Engineer: How does a small helical binder hold on to a surface where exposed nonpolar side chains lie among charged groups and backbone atoms that need hydrogen-bond partners? That is the problem at this site on a phospholipid/glycerol acyltransferase domain-containing protein from Gammaproteobacteria.

The target is: MMQRLAKAVLRVSGWTLVGEIPATKKAVLIAAPHTSNWDGFWLIVCKIALGIRLRFFAKHTLFWWPLGAVLTRLGAIPVERGKQGANVDRLVALFAENDEFLLALAPEGTRKWRPYWRTGFLRIARAADVPIIMTFVDYEKKCAGIGPQLMSSRPTEEVMAEIRSFYAGCRAAKPANMGPIVFRDLDI

The starting minibinder, of 85 residues, is: MLSDEEKKKKVEKLAEEILERIGKKDPEGFGRRINFLKKYAKGSEKFNTSPLFLIKYLKVEIKYYMKKVDKEDRKFLKKILKKLN

A model of the two together, with the target as the first chain:
Amino acid sequence: MMQRLAKAVLRVSGWTLVGEIPATKKAVLIAAPHTSNWDGFWLIVCKIALGIRLRFFAKHTLFWWPLGAVLTRLGAIPVERGKQGANVDRLVALFAENDEFLLALAPEGTRKWRPYWRTGFLRIARAADVPIIMTFVDYEKKCAGIGPQLMSSRPTEEVMAEIRSFYAGCRAAKPANMGPIVFRDLDI
Amino acid sequence: MLSDEEKKKKVEKLAEEILERIGKKDPEGFGRRINFLKKYAKGSEKFNTSPLFLIKYLKVEIKYYMKKVDKEDRKFLKKILKKLN
């Protein structure tokens, strides 16, 4: 029922779901561009339409009854604000202990313009030895979904160049808020 | 019924046909995006891409760009869309 509703929302809105359930059971999914609250809405609709369970961070203060139970059922992992990649060892353990674990992150970390991306997605993917999957929204073409996957073990600049190449074709909801796809320090 | 590799080869071939005919008309926009899809259809050790993603994203790009081209290019792109079905 929820899948049919999500597909109906896409159809009525004119949005196109692009992609399919990942073949891999374990990955870090990055979501970009992220310049609006609507970015999360479209990606949630797409995940429901595909029938996939994503794990994602949510502010720990949201985990009160009954909202906390709903968030946990949806796959949310409670986290203190700004610490989404801080405990890599714990996340690596979660990847190891579960047969399926698709962790979704927004590497921009904010809907406002920033001069660089956060490194957590790459650090986690490398430590857990899982691929990175690029998920996206495009407001010009009204499409969203799951794109290509990358080996996280490749040199940092190669990974970032591929990410830049993919997202260069994606129109943000608020393009002026989309910052450069770079790390502050490439020594990671 | 085509295999995954046959589907990727089909996308690569059709992307190349698009690039040869109309890629230079918008090299930083449509042309660049089609060239990107061709690269992912060809594949490499660096990345792996679903054939269904490639087919559907190519259809989205074509349908969007068809609104912006002349009658002759629109006819060409319609033929490419039919081959993707």

Analyst: Every structure and binding verdict here comes from computation, not experiment. The binder's third helix lies across the target's strands, its second helix meets a target helix, and the loop between them makes backbone hydrogen bonds to target Gln149 and Met151. Each mutant is made from, and compared with, the best design so far, called the reference.

Engineer: What does F53I do in the third helix?

Analyst: It ranks worse. Binder Phe53 rests against target Val18, Gly19, Phe136, Ile146, Gly147 and Pro148. The mutant cannot be placed reliably, so it is only an inference that the smaller, branched isoleucine covers this patch less well than a flat ring.

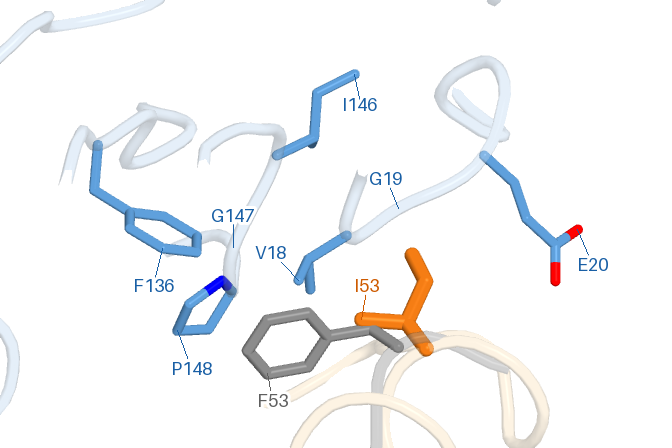
F53I beside target Val18, Phe136, Ile146 and Pro148, with the old side chain gray, the new one orange and target residues blue. The close-ups each come from a single predicted structure, whose polar contacts are dashed; the text counts only contacts that most of the models share.

Engineer: And T49Q, in the loop?

Analyst: This mutant is less likely to bind, by the model. Binder Thr49 only grazes target Pro148, and the mutant's position is uncertain, so the contacts offer no explanation.

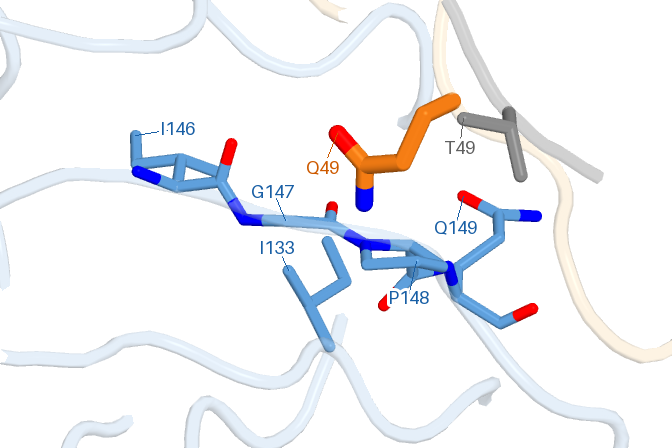
T49Q, laid onto the reference pose, near target Gly147, Pro148 and Gln149.

Engineer: What about F36L, in the second helix?

Analyst: It ranks better and becomes the reference. Binder Phe36 touches target Ser165 and Phe166, whereas leucine touches only Ser165. Binder Lys56 also loses its hydrogen bond to the backbone of target Leu17. A smaller side chain may sit more comfortably against the target helix, though these losses alone do not explain the gain.

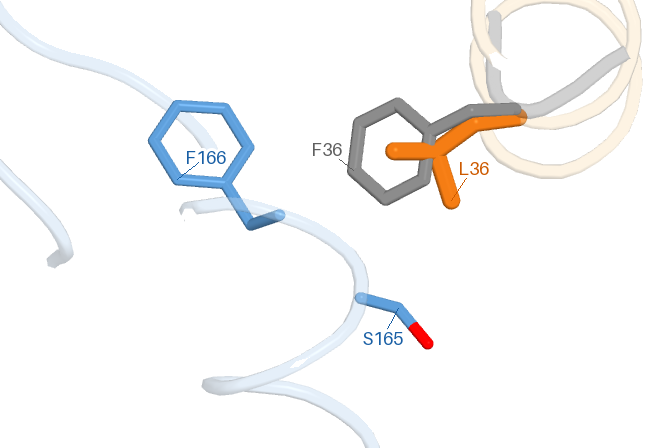
F36L beside target Ser165 and Phe166.

Engineer: How does K56Q fare in the third helix?

Analyst: It ranks far better and is carried forward. Both side chains contact target Val18, but glutamine adds a hydrogen bond to the backbone of target Gly19. A neutral amide is well suited to pairing with backbone, which plausibly outweighs the lost hydrogen bond between binder Tyr40 and target Glu162.

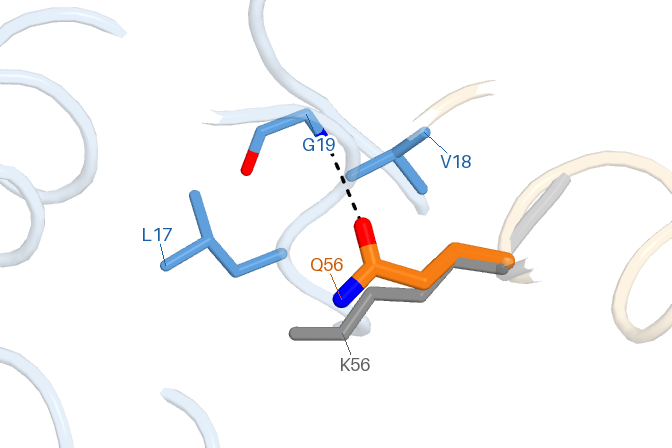
K56Q beside target Leu17, Val18 and Gly19.

Engineer: And E61Y, further along that helix?

Analyst: By the model, binding is far less likely. Binder Glu61 lies against target Lys141 and forms a salt bridge with it. The mutant has no dependable placement, but uncharged tyrosine cannot make that bridge, a likely cause.

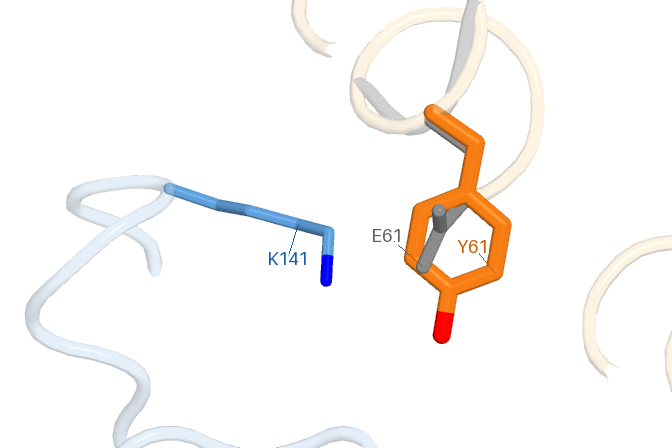
E61Y, laid onto the reference pose, near target Lys141.

Engineer: What happens with Q56Y?

Analyst: The mutant ranks far worse. Tyrosine still touches target Val18 but loses the hydrogen bond to Gly19, perhaps because its hydroxyl sits too far out on a rigid ring. A salt bridge gained between binder Lys68 and target Glu140 does not compensate.

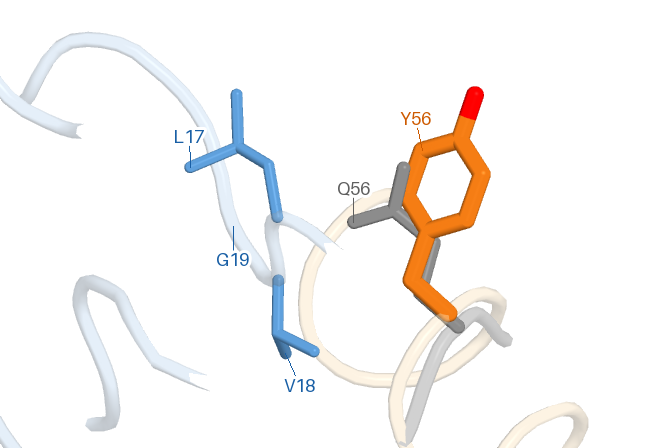
Q56Y beside target Leu17, Val18 and Gly19.

Engineer: What about K39R, in the second helix?

Analyst: It is more likely to bind, by the model, so the reference now includes it. Either side chain forms a salt bridge with target Glu162, while binder Asn48 loses some packing against target Gln149. Arginine's broad, flat charged group may meet the carboxylate with better geometry, though the contacts do not establish that.

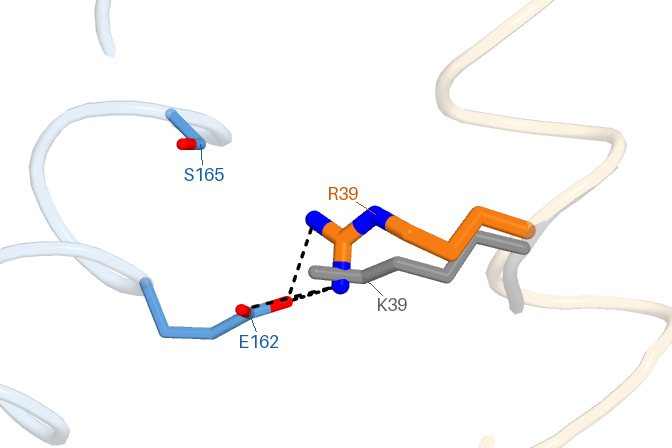
K39R beside target Glu162 and Ser165.

Engineer: And F47M, in the loop?

Analyst: That ranks worse. Binder Phe47 leans on target Glu162, and methionine reaches Pro148 and Leu150 as well. The loop gains other packing too, but binder Arg33 loses its hydrogen bond to the backbone of target Phe166 and sits near the similarly charged target Lys141. Those shifts, or methionine's flexibility, may outweigh the added contact.

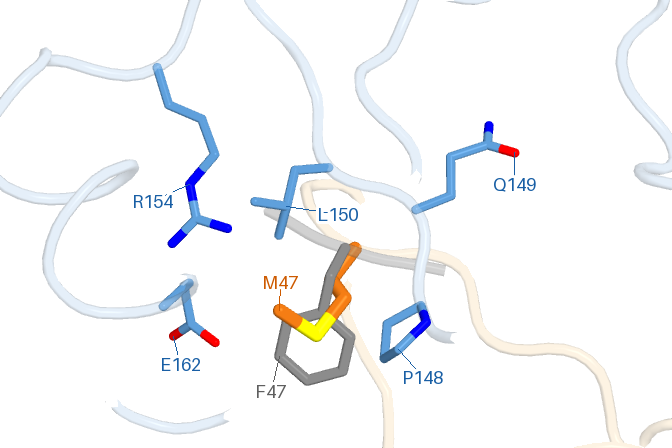
F47M beside target Pro148, Leu150 and Glu162.

Engineer: What does N48L do next door?

Analyst: It ranks worse than the reference. The hydrogen bond to target Gln149 runs from backbone to backbone and survives the substitution, so the contacts leave the drop unexplained.

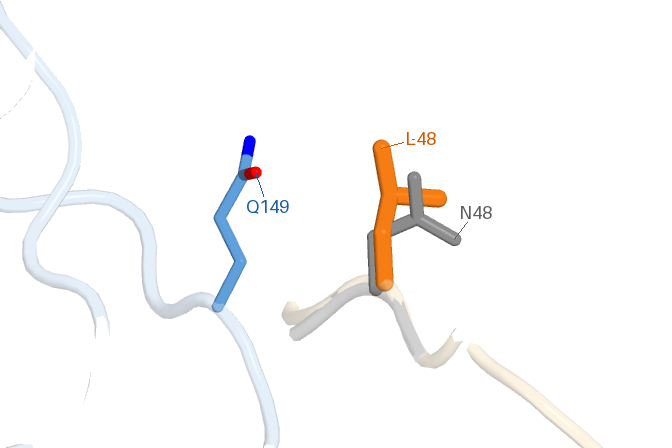
N48L beside target Gln149.

Engineer: How about L52D, early in the third helix?

Analyst: The model makes this mutant far less likely to bind. Binder Leu52 rests on target Glu20. Aspartate keeps that contact but puts one negative charge beside another, so repulsion probably adds to the cost of giving up a nonpolar side chain.

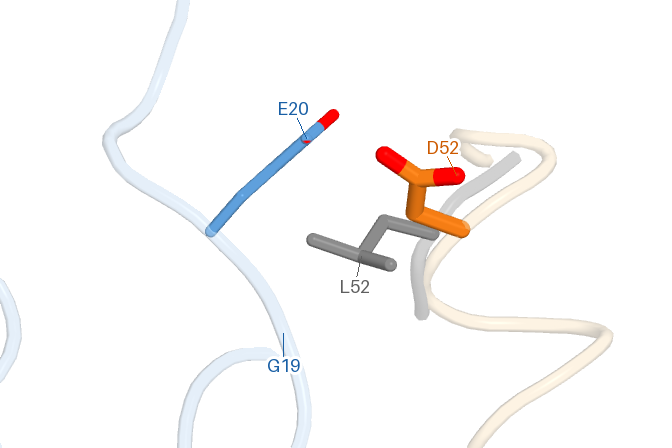
L52D beside target Gly19 and Glu20.

Engineer: And L36W?

Analyst: It ranks worse. Where leucine meets only target Ser165, tryptophan also reaches Pro148 and Phe166 and hydrogen-bonds to Ser165. Binder Arg33 gains a bond to that serine's backbone, but binder Tyr40 loses contact with target Phe166. Since leucine outranks both aromatic residues here, a bulky ring may disturb neighbouring packing even as it makes contacts of its own.

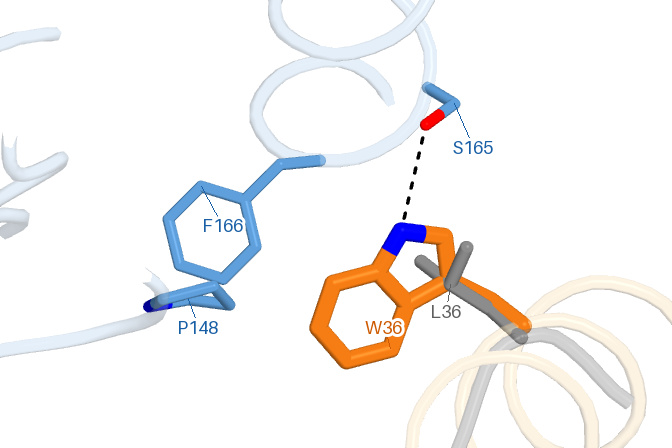
L36W beside target Pro148, Ser165 and Phe166.

Engineer: What comes of R33F, in the second helix?

Analyst: The ranking is about the same, and the reference keeps arginine. Binder Arg33 bonds to the backbone of target Phe166 and touches Gly169, while phenylalanine merely brushes target Lys141. Elsewhere, binder Tyr57 gains contact with target Cys143, and binder Lys46 leaves target Arg154. The arginine's contacts seem dispensable, or their loss is offset.

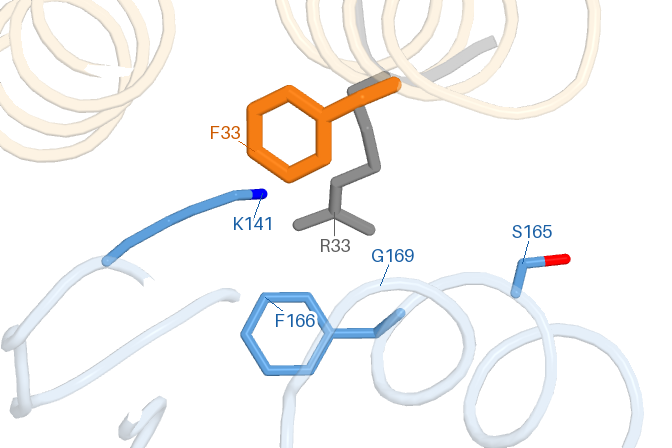
R33F near target Lys141, Ser165, Phe166 and Gly169.

Engineer: What about N48F?

Analyst: It is about as likely to bind, by the model, and is not carried forward. The backbone bond to target Gln149 persists. Binder Thr49 gains packing on target Pro148 and binder Lys68 pairs with target Glu140, while binder Lys46 comes off target Arg154. A backbone contact can allow different side chains, but why phenylalanine is tolerated and leucine is not remains unclear.

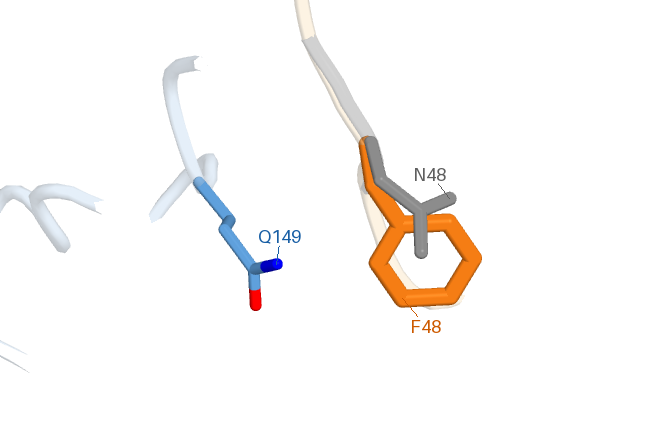
N48F beside target Gln149.

Engineer: And Y64A, in the third helix?

Analyst: It ranks roughly level, so tyrosine stays. Alanine gives up the hydrogen bond and packing with target Glu140 but still touches Lys141. Binder Lys68 gains a salt bridge with Glu140, which may make up the difference.

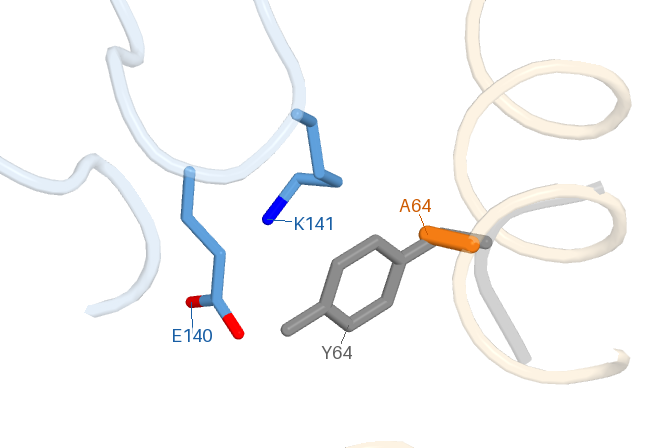
Y64A beside target Glu140 and Lys141.

Engineer: How does Q56T fare?

Analyst: It ranks about the same, leaving the reference unchanged. Threonine keeps both the contact with target Val18 and the hydrogen bond to the Gly19 backbone, with some packing rearranged elsewhere. That suggests the bond matters more than which polar side chain supplies it.

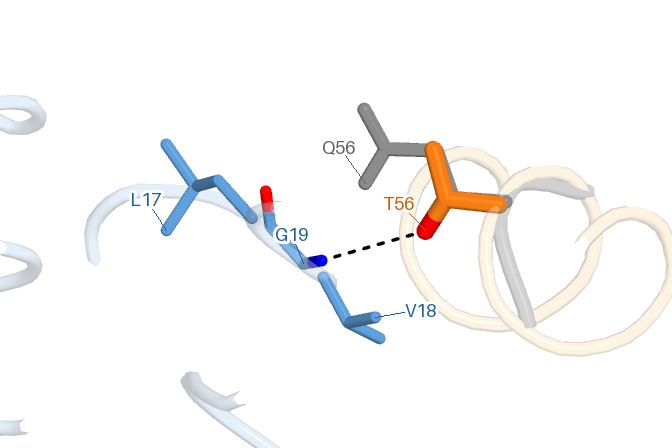
Q56T beside target Leu17, Val18 and Gly19.

Engineer: What does L52R do?

Analyst: Binding becomes less likely, by the model. Arginine keeps leucine's contact with target Glu20 and adds a salt bridge to it, and binder Lys46 gains another with target Glu158. With either charge ranking below leucine, this position seems to prefer a nonpolar side chain. A salt bridge may not repay the cost of pulling water away from charged groups.

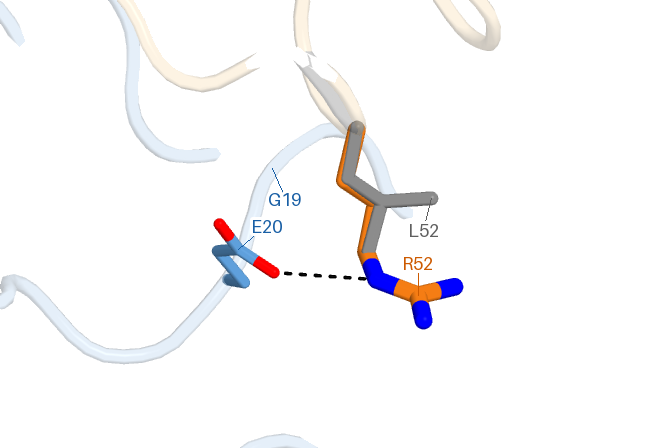
L52R beside target Gly19 and Glu20.

Engineer: And Q56I?

Analyst: It ranks far worse. Isoleucine touches target Val18, but its side chain cannot hydrogen-bond to Gly19, and the backbone bond between binder Lys46 and target Met151 also disappears. Threonine is similarly branched yet holds its rank, which points to the missing polar group.

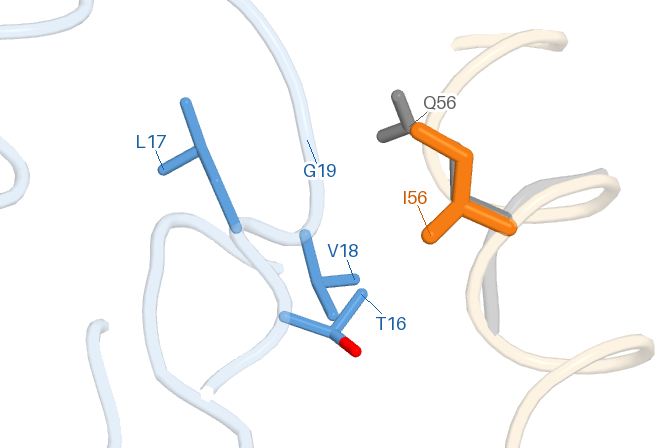
Q56I beside target Thr16, Leu17, Val18 and Gly19.

Engineer: Which design ranks best overall?

Analyst: The one carrying F36L, K56Q and K39R. It ranks far better than the start, and its interface is predicted with confidence.

Its sequence is: MLSDEEKKKKVEKLAEEILERIGKKDPEGFGRRINLLKRYAKGSEKFNTSPLFLIQYLKVEIKYYMKKVDKEDRKFLKKILKKLN

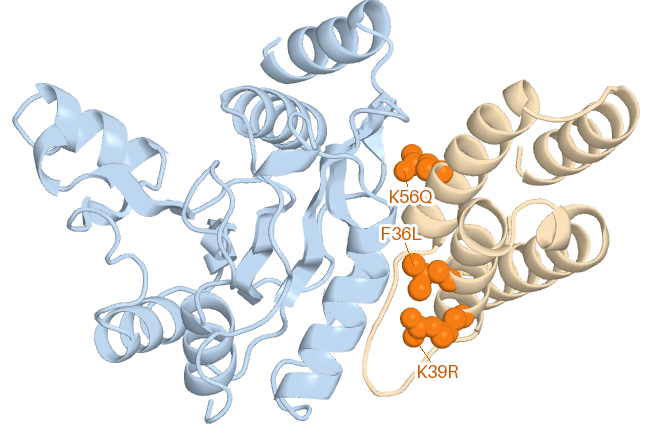
The whole final complex, with the target pale blue, the binder pale orange and the side chains changed by F36L, K39R and K56Q as orange spheres.

Engineer: So what does this target want from a binder?

Analyst: Along the binder's third helix, the predictions favor an aromatic ring at 53 over target Val18, Phe136 and Pro148, and a neutral polar residue at 56, glutamine or threonine, that reaches the backbone of target Gly19. They also favor leucine at 52 against target Glu20 and an acidic residue at 61 facing target Lys141. On the second helix, they prefer leucine at 36 by target Ser165 and arginine at 39 for target Glu162. In the loop, they support keeping binder Phe47 and Thr49, along with the backbone pairing to target Gln149 and Met151. Binder positions 33 and 64 look more forgiving, on the evidence of one substitution each.

The predictions disfavor aromatic bulk at binder position 36, leucine at 48, either charge at 52, a side chain at 56 that misses the backbone, and tyrosine in place of the acid at 61. Extra contacts alone do not make a design rank better here, so each side chain should be judged by how its size and polarity suit the surface it faces.